Q: What surface does this binder cover? The target is a transposase IS204/IS1001/IS1096/IS1165 zinc-finger domain-containing protein from Actinomycetota, possibly just one domain of it.

Target: MRATTAFNTLLGLEGVVVEDVGFADDQVKVAVRLRRKKLLCPVAGCGFTTRSRVDTRPEDSWWRSLDLGAWKTIVTARLRRLDCPCHGVLVEQVGFARHRVRCTRDFEDLVAWCASKMESR

Starting minibinder: QSIFEILIKEYKIAKKLLKKFQEMIRKAKKKGKKPSKEDIIVVEILKSLLKNLEKQIAIFKKLNQ

This is the structural model for those sequences.
């Protein structure tokens, strides 16, 4: 079994394929690509999709994911931009994170759960 | 509970993956080959993850009593 297969299973991120895994100090960097061909407008309620990209961004986008034991996990991807009729040129939506948030949905949910337990006493 | 179910699921996945990587390392050693550094690191990560998941599951069980 290859490390890419193992991390694809372990992370379980929506709509991605793990292409590469890198290790440095206390970090795991997991490079992914999106499975879908269509780009989705990230604006809530819009729903616009297209197969026509404006471009592919030259630099990786990155997100903090759930820690794997002592290792901090960073997910990276090269995202595409679309031209939404209603909202202009935007970076496509990903399924595993909210638009413009540098954390995965799973990470945000854990932080929210921890905060609620600290208040409940 | 949703959080407890997630922890148990991750524990099972991590344990299964650890067994597979340990088997690959053991087979490589029996054939006189050096296991890859990548495989050794993955085993280290999975062991650390399992240790943390065991602690989190125990805490969660205590909070629900």

A: Its two helices cover a largely hydrophobic surface: the target's N-terminal region, strand residue Phe23, the loop from Leu68 to Trp71, and helical Trp113. All structures and changes in binding here are computed, with none measured.

Q: The starting binder is our incumbent. What about lysine in place of Ile13, with methionine in place of Phe60?

A: Ile13, in the first helix, rests on target Leu10, and Phe60, in the second, on target Trp113. Predicted binding is reduced, and no reliable pose emerges. A charge beside leucine may be unwelcome, but either substitution could be responsible.

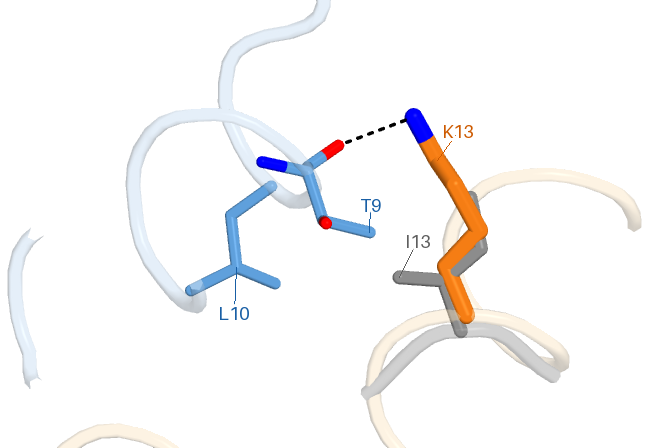
Lysine in place of Ile13 near target Thr9 and Leu10, with the old side chain gray, the new one orange and target residues blue. These views use one predicted model apiece and draw its polar contacts as dashes; the text goes by what most predictions agree on, which may be fewer bonds.

Q: And threonine in place of Val42?

A: This second-helix valine only grazes target Ala3, Phe7 and Phe23. The modelled interaction gets much weaker, leaving the binder's position uncertain. Threonine is about the same size, so its hydroxyl probably suits this nonpolar spot poorly.

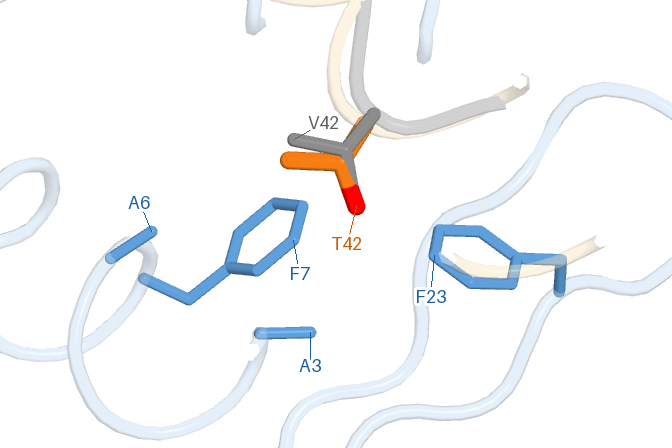
Threonine in place of Val42, near target Ala3, Phe7 and Phe23.

Q: What does aspartate in place of Asn52 do?

A: Asn52, in the second helix, lies against target Gly69 and hydrogen-bonds to its backbone. Predicted binding is greatly improved, making this the incumbent. Aspartate stays against Gly69 without the hydrogen bond. Its charge might help, but the contacts don't explain the gain.

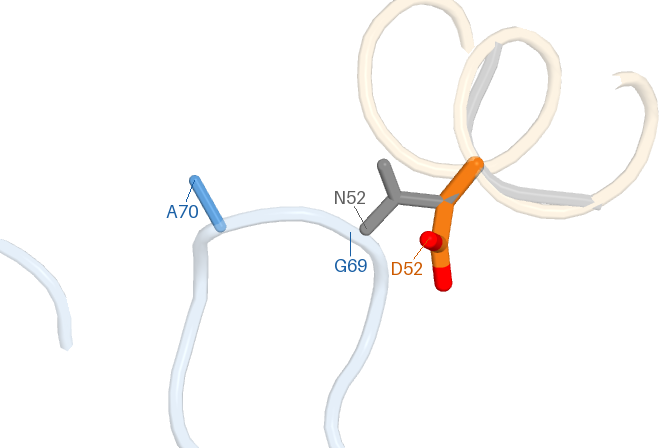
Aspartate in place of Asn52, beside target Gly69 and Ala70.

Q: Suppose we put isoleucine in place of Met24, serine in place of Ile41, alanine in place of Glu44 and phenylalanine in place of Leu49.

A: On the target, Met24 meets Met1, Ile41 meets Phe23 and Trp71, Glu44 skims Trp71, and Leu49 meets Leu10 and Leu68. Predicted binding is essentially unchanged, so the incumbent stays. Ser41 loses Trp71, Ala44 settles against it, and binder Val42 closes on Phe23. The other contacts persist, suggesting tolerant positions or offsetting effects.

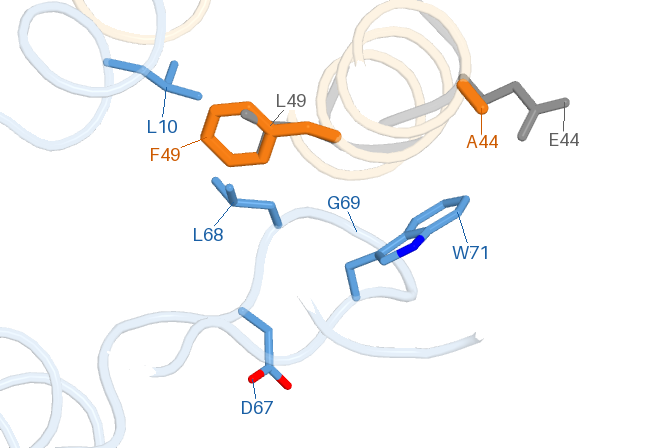
Phenylalanine in place of Leu49 and alanine in place of Glu44, near target Leu10, Leu68 and Trp71.

Q: How about tryptophan in place of Glu10, tyrosine in place of Phe21, phenylalanine in place of Glu44 and methionine in place of Leu46?

A: Glu10 and Leu46 brush target Leu10, Glu44 skims target Trp71, and Phe21 covers target Met1 and Ala6. This design is far less likely to bind, by the model. Trp10 reaches target Leu10, Leu66 and Leu68, Phe44 meets Trp71, and Tyr21 hydrogen-bonds to the backbone of target Arg2. However, binder Leu17, Glu38 and Ile45 lose target Met1, Ala3 and Leu68, respectively. The added bulk may shift the helices.

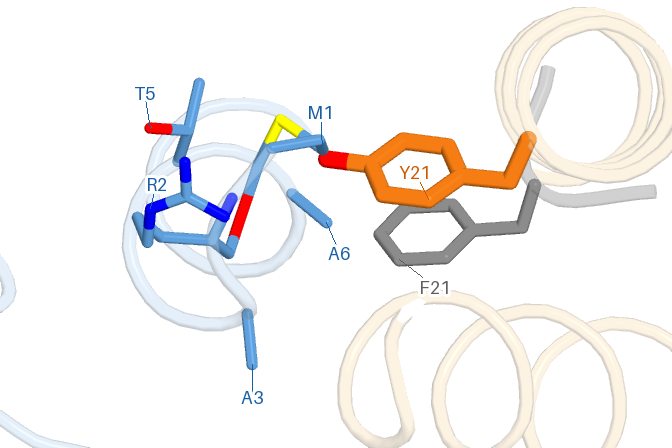
Tyrosine in place of Phe21, near target Met1, Arg2 and Ala6.

Q: What about methionine in place of Ile3, arginine in place of Ile6, phenylalanine in place of Tyr11 and glutamate in place of Phe60?

A: Ile3 leans on target Trp113, which Phe60 now only grazes. Ile6 and Tyr11 have no lasting target contact. The modelled interaction gets stronger, and all four substitutions join the incumbent. Met3 and Glu60 both lie against Trp113, while salt bridges link Arg6 to target Asp106 and Glu60 to target Lys117. Matching the charges around the tryptophan may help, though no substitution is isolated.

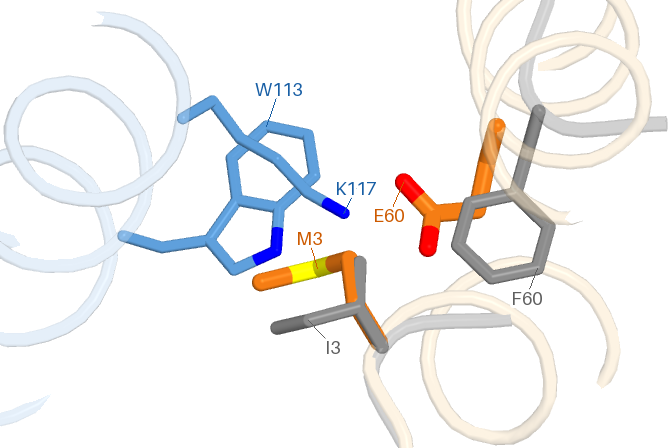
Glutamate in place of Phe60 and methionine in place of Ile3, near target Trp113 and Lys117.

Q: And methionine in place of Glu10, proline in place of Ala14, tyrosine in place of Phe21 and valine in place of Glu60?

A: Glu10 and Ala14 brush target Leu10, Phe21 covers target Met1 and Ala6, and Glu60 meets target Trp113 and Lys117. Predicted binding is sharply reduced. Tyr21 adds hydrogen bonds to the target backbone and Pro14 presses on Leu10, but Val60 cannot form the salt bridge. Proline may also distort the first helix.

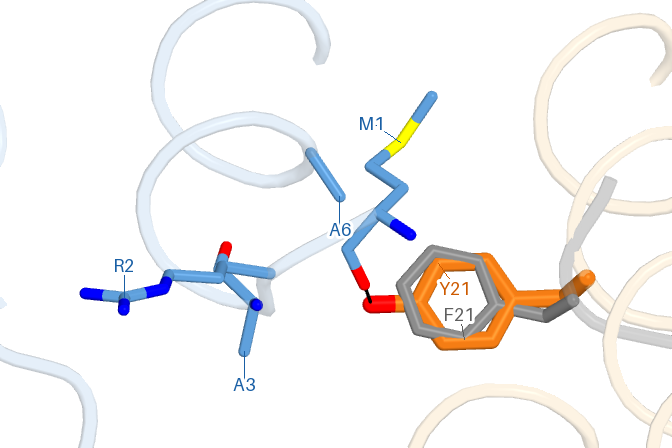
Tyrosine in place of Phe21, near target Met1, Ala3 and Ala6.

Q: What happens with lysine in place of Arg6 and alanine in place of Glu10?

A: Arg6 pairs with target Asp106, and Glu10 brushes target Leu10. The modelled interaction weakens. Lys6 merely skims target Asp109, and Ala10 has no steady partner. This design alone cannot show which loss matters.

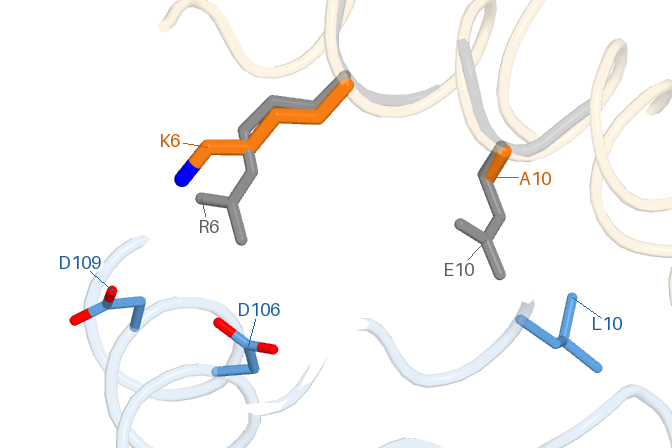
Lysine in place of Arg6 and alanine in place of Glu10, near target Leu10, Asp106 and Asp109.

Q: Consider threonine in place of both Leu17 and Ile45.

A: Leu17 sits against target Met1, Ala6 and Leu10, and Ile45 against target Phe23, Leu68 and Trp71. By the model, binding becomes much less likely, with no dependable pose. Smaller, more polar side chains probably leave these hydrophobic patches poorly filled.

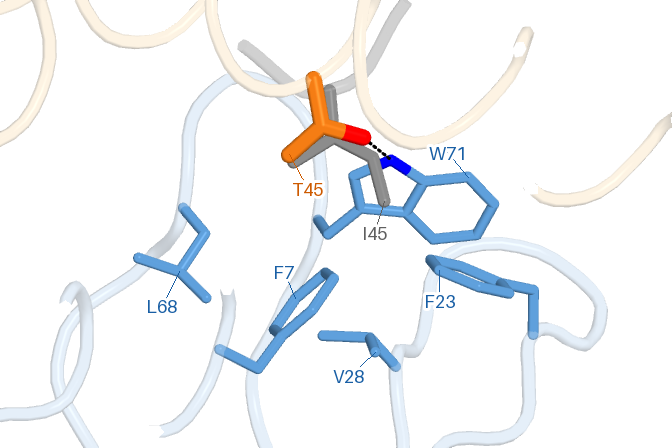
Threonine in place of Ile45, near target Phe23, Leu68 and Trp71.

Q: What of methionine in place of Glu44, leucine in place of Ile45, alanine in place of Leu49 and aspartate in place of Glu60?

A: On the target, Glu44 skims Trp71, Ile45 meets Phe23, Leu68 and Trp71, Leu49 meets Leu10 and Leu68, and Glu60 meets Trp113 and Lys117. Predicted binding holds about level, and the incumbent remains. Met44 lies on Trp71, Leu45 trades Phe23 for target Phe7 and Val28, and Ala49 keeps only Leu68. Asp60 loses the salt bridge, but binder Asn64 hydrogen-bonds to Lys117. Gains may balance losses.

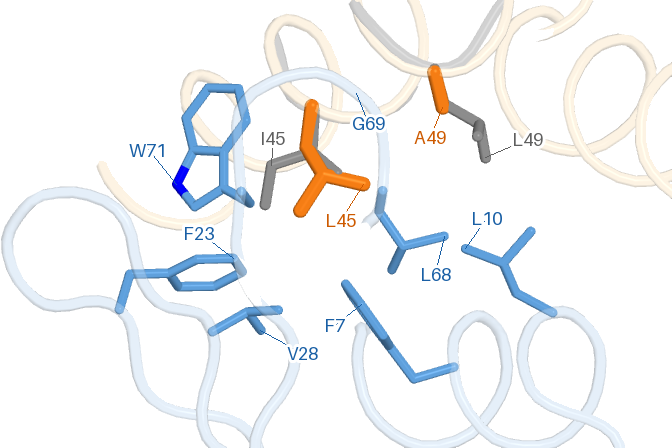
Leucine in place of Ile45 and alanine in place of Leu49, near target Phe7, Val28 and Leu68.

Q: How does alanine in place of Val42 fare?

A: Val42 lightly touches target Ala3, Phe7 and Phe23. Predicted binding drops steeply. Alanine makes no lasting contact, and binder Phe21 loses target Met1. Taken with threonine, this suggests the site needs both valine's bulk and its nonpolar character.

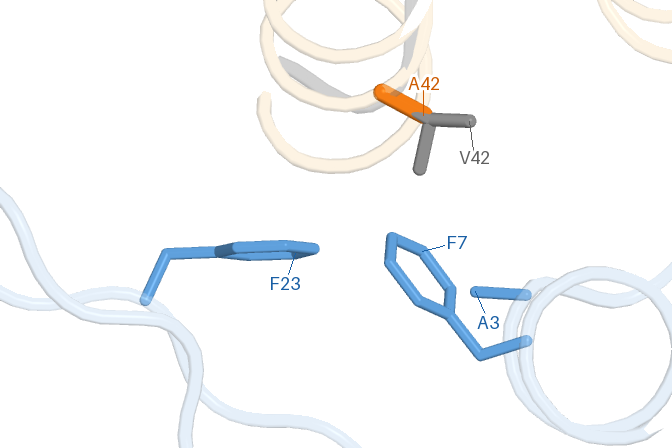
Alanine in place of Val42, near target Ala3, Phe7 and Phe23.

Q: And proline in place of Glu44?

A: Glu44 just reaches target Trp71. The modelled interaction is far weaker. Proline loses that contact, binder Ile13 and Leu49 leave target Leu10, and binder Leu46 moves onto it. Since alanine and methionine appear here in level designs, proline probably disturbs the second helix's backbone.

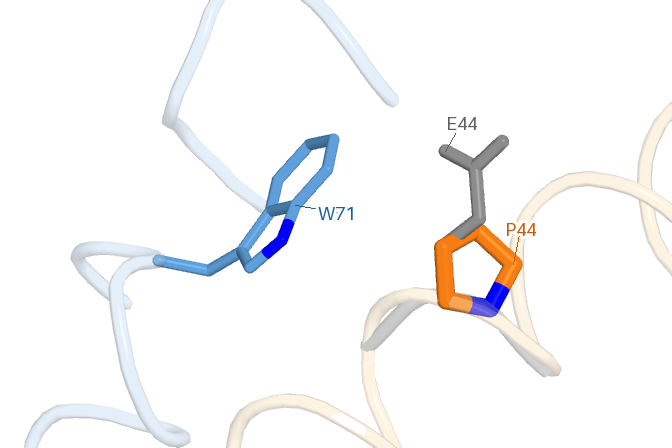
Proline in place of Glu44, near target Trp71.

Q: What about tyrosine in place of Ile13, with alanine in place of Val42?

A: Ile13 rests on target Thr9 and Leu10, while Val42 grazes target Ala3, Phe7 and Phe23. Predicted binding is heavily reduced, and the pose is unresolved. Ala42 alone could account for the drop, so tyrosine's effect is unclear.

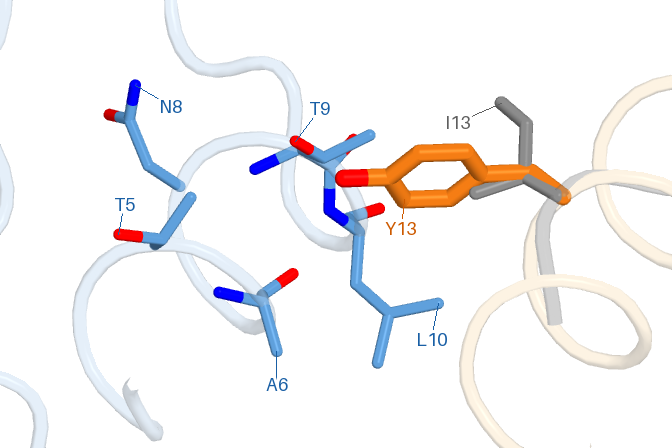
Tyrosine in place of Ile13, laid onto the incumbent's pose near target Thr9 and Leu10.

Q: Suppose we have aspartate in place of both Glu10 and Glu60.

A: Glu10 brushes target Leu10, and Glu60 lies on target Trp113 while pairing with Lys117. The design is about as likely to bind, by the model, and is not kept. Asp10 loses contact, and Asp60 scarcely reaches either partner, so that salt bridge seems dispensable.

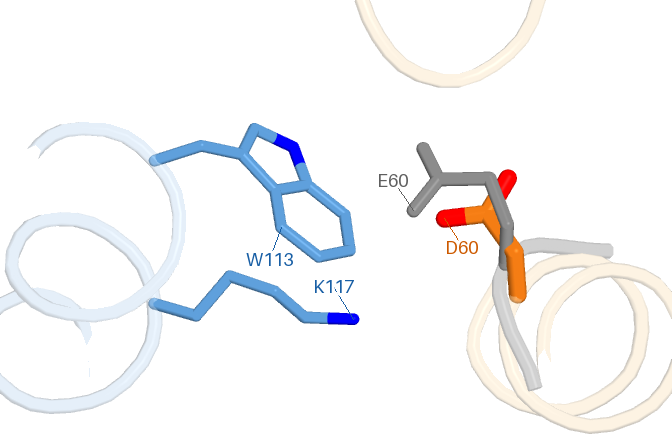
Aspartate in place of Glu60, near target Trp113 and Lys117.

Q: What does lysine in place of Arg6 do alone?

A: Arg6 forms a salt bridge with target Asp106. Predicted binding is roughly unchanged, and the incumbent keeps arginine. Lysine finds no steady partner, so this bridge also looks optional. The earlier drop with Lys6 and Ala10 therefore points to alanine or the combination.

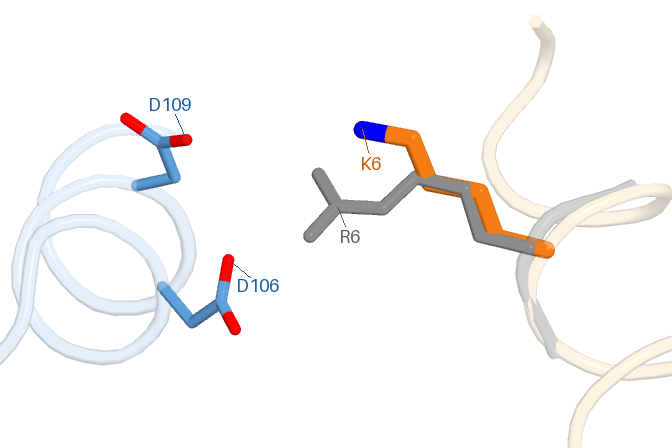
Lysine in place of Arg6, near target Asp106 and Asp109.

Q: And arginine in place of Ile13?

A: Ile13 covers target Thr9 and Leu10. The modelled interaction gets weaker. Arginine keeps only Thr9, and binder Arg6, Leu49 and Glu60 lose target Asp106, Leu10 and Trp113, respectively. As the lysine design hinted, a long, charged side chain seems to fit poorly here.

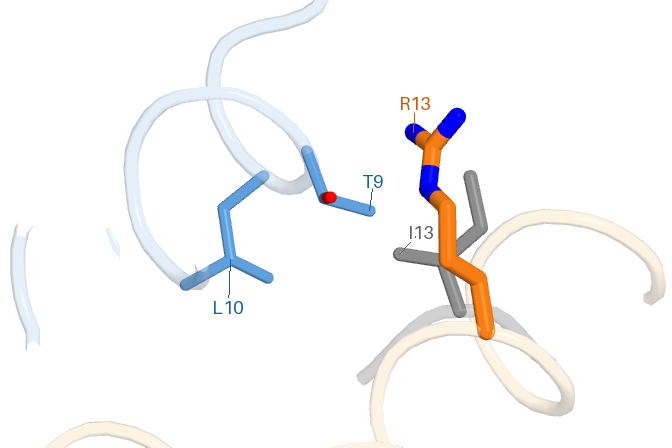
Arginine in place of Ile13, near target Thr9 and Leu10.

Q: How about serine in place of Leu46 and glutamine in place of Glu60?

A: Leu46 grazes target Leu10, and Glu60 meets target Trp113 and Lys117. The model makes binding far less likely. Neither new residue holds a contact, and binder Ile13 and Ile45 lose target Leu10 and Phe23, respectively. Leu46 may support the hydrophobic packing, though losing the charge at binder position 60 could also matter.

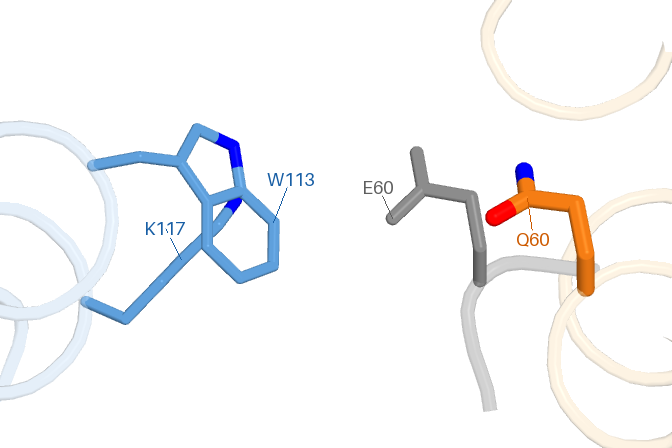
Glutamine in place of Glu60, near target Trp113 and Lys117.

Q: What about arginine in place of Glu10 and asparagine in place of Leu49?

A: Glu10 brushes target Leu10, and Leu49 lies against target Leu10 and Leu68. Predicted binding is improved, and this becomes the incumbent. Arg10 reaches target Leu66, while Asn49 keeps Leu68. Binder Met3 and Arg6 gain target Asp109, and binder Leu7 gains Trp113. The first helix may sit better, though the credit cannot be divided.

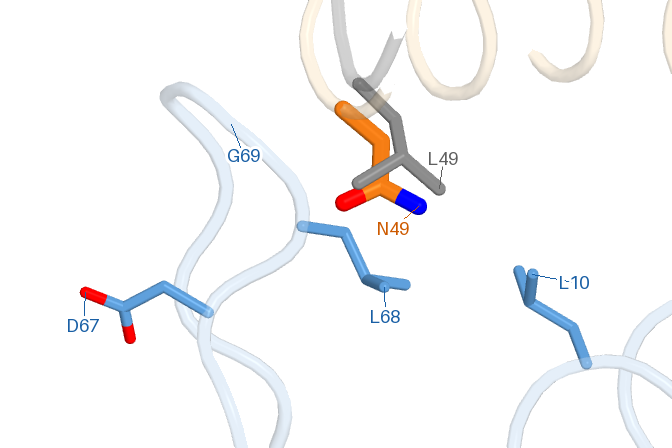
Asparagine in place of Leu49, near target Leu10 and Leu68.

Q: Which design is best overall?

A: That one, which carries Met3, Arg6, Arg10, Phe11, Asn49, Asp52 and Glu60. It has a confidently modelled interface and is far more likely to bind than the start, by the model.

Final binder: QSMFERLIKRFKIAKKLLKKFQEMIRKAKKKGKKPSKEDIIVVEILKSNLKDLEKQIAIEKKLNQ

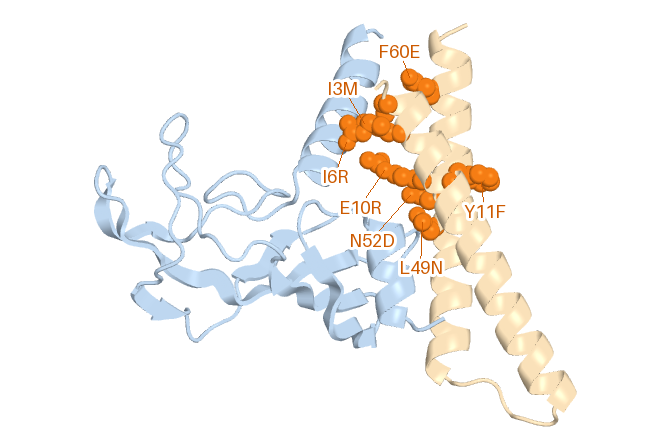
The final complex, with the target pale blue, the binder pale orange and side chains that differ from the start as orange spheres.

Q: What does this target want from a binder?

A: The predictions favor a hydrophobic center. Binder Ile13, Leu17, Phe21 and Leu46 cover the target's N-terminal region, while Val42 and an isoleucine or perhaps leucine at position 45 face the patch around target Phe23 and Trp71. Aspartate at binder position 52, beside target Gly69, gives the clearest single predicted gain, and position 49 appears tolerant.

Around target Trp113, the predictions favor binder Met3 and Leu7, with positive residues at positions 6 and 10 and an acidic one at 60, although the salt bridges tested seem individually optional. They disfavor proline within the helices, a positive charge at binder position 13, and smaller or more polar residues at 42 and probably 17, 45 and 46. Added bulk and extra hydrogen bonds offer no assured gain, particularly when existing hydrophobic contacts are lost.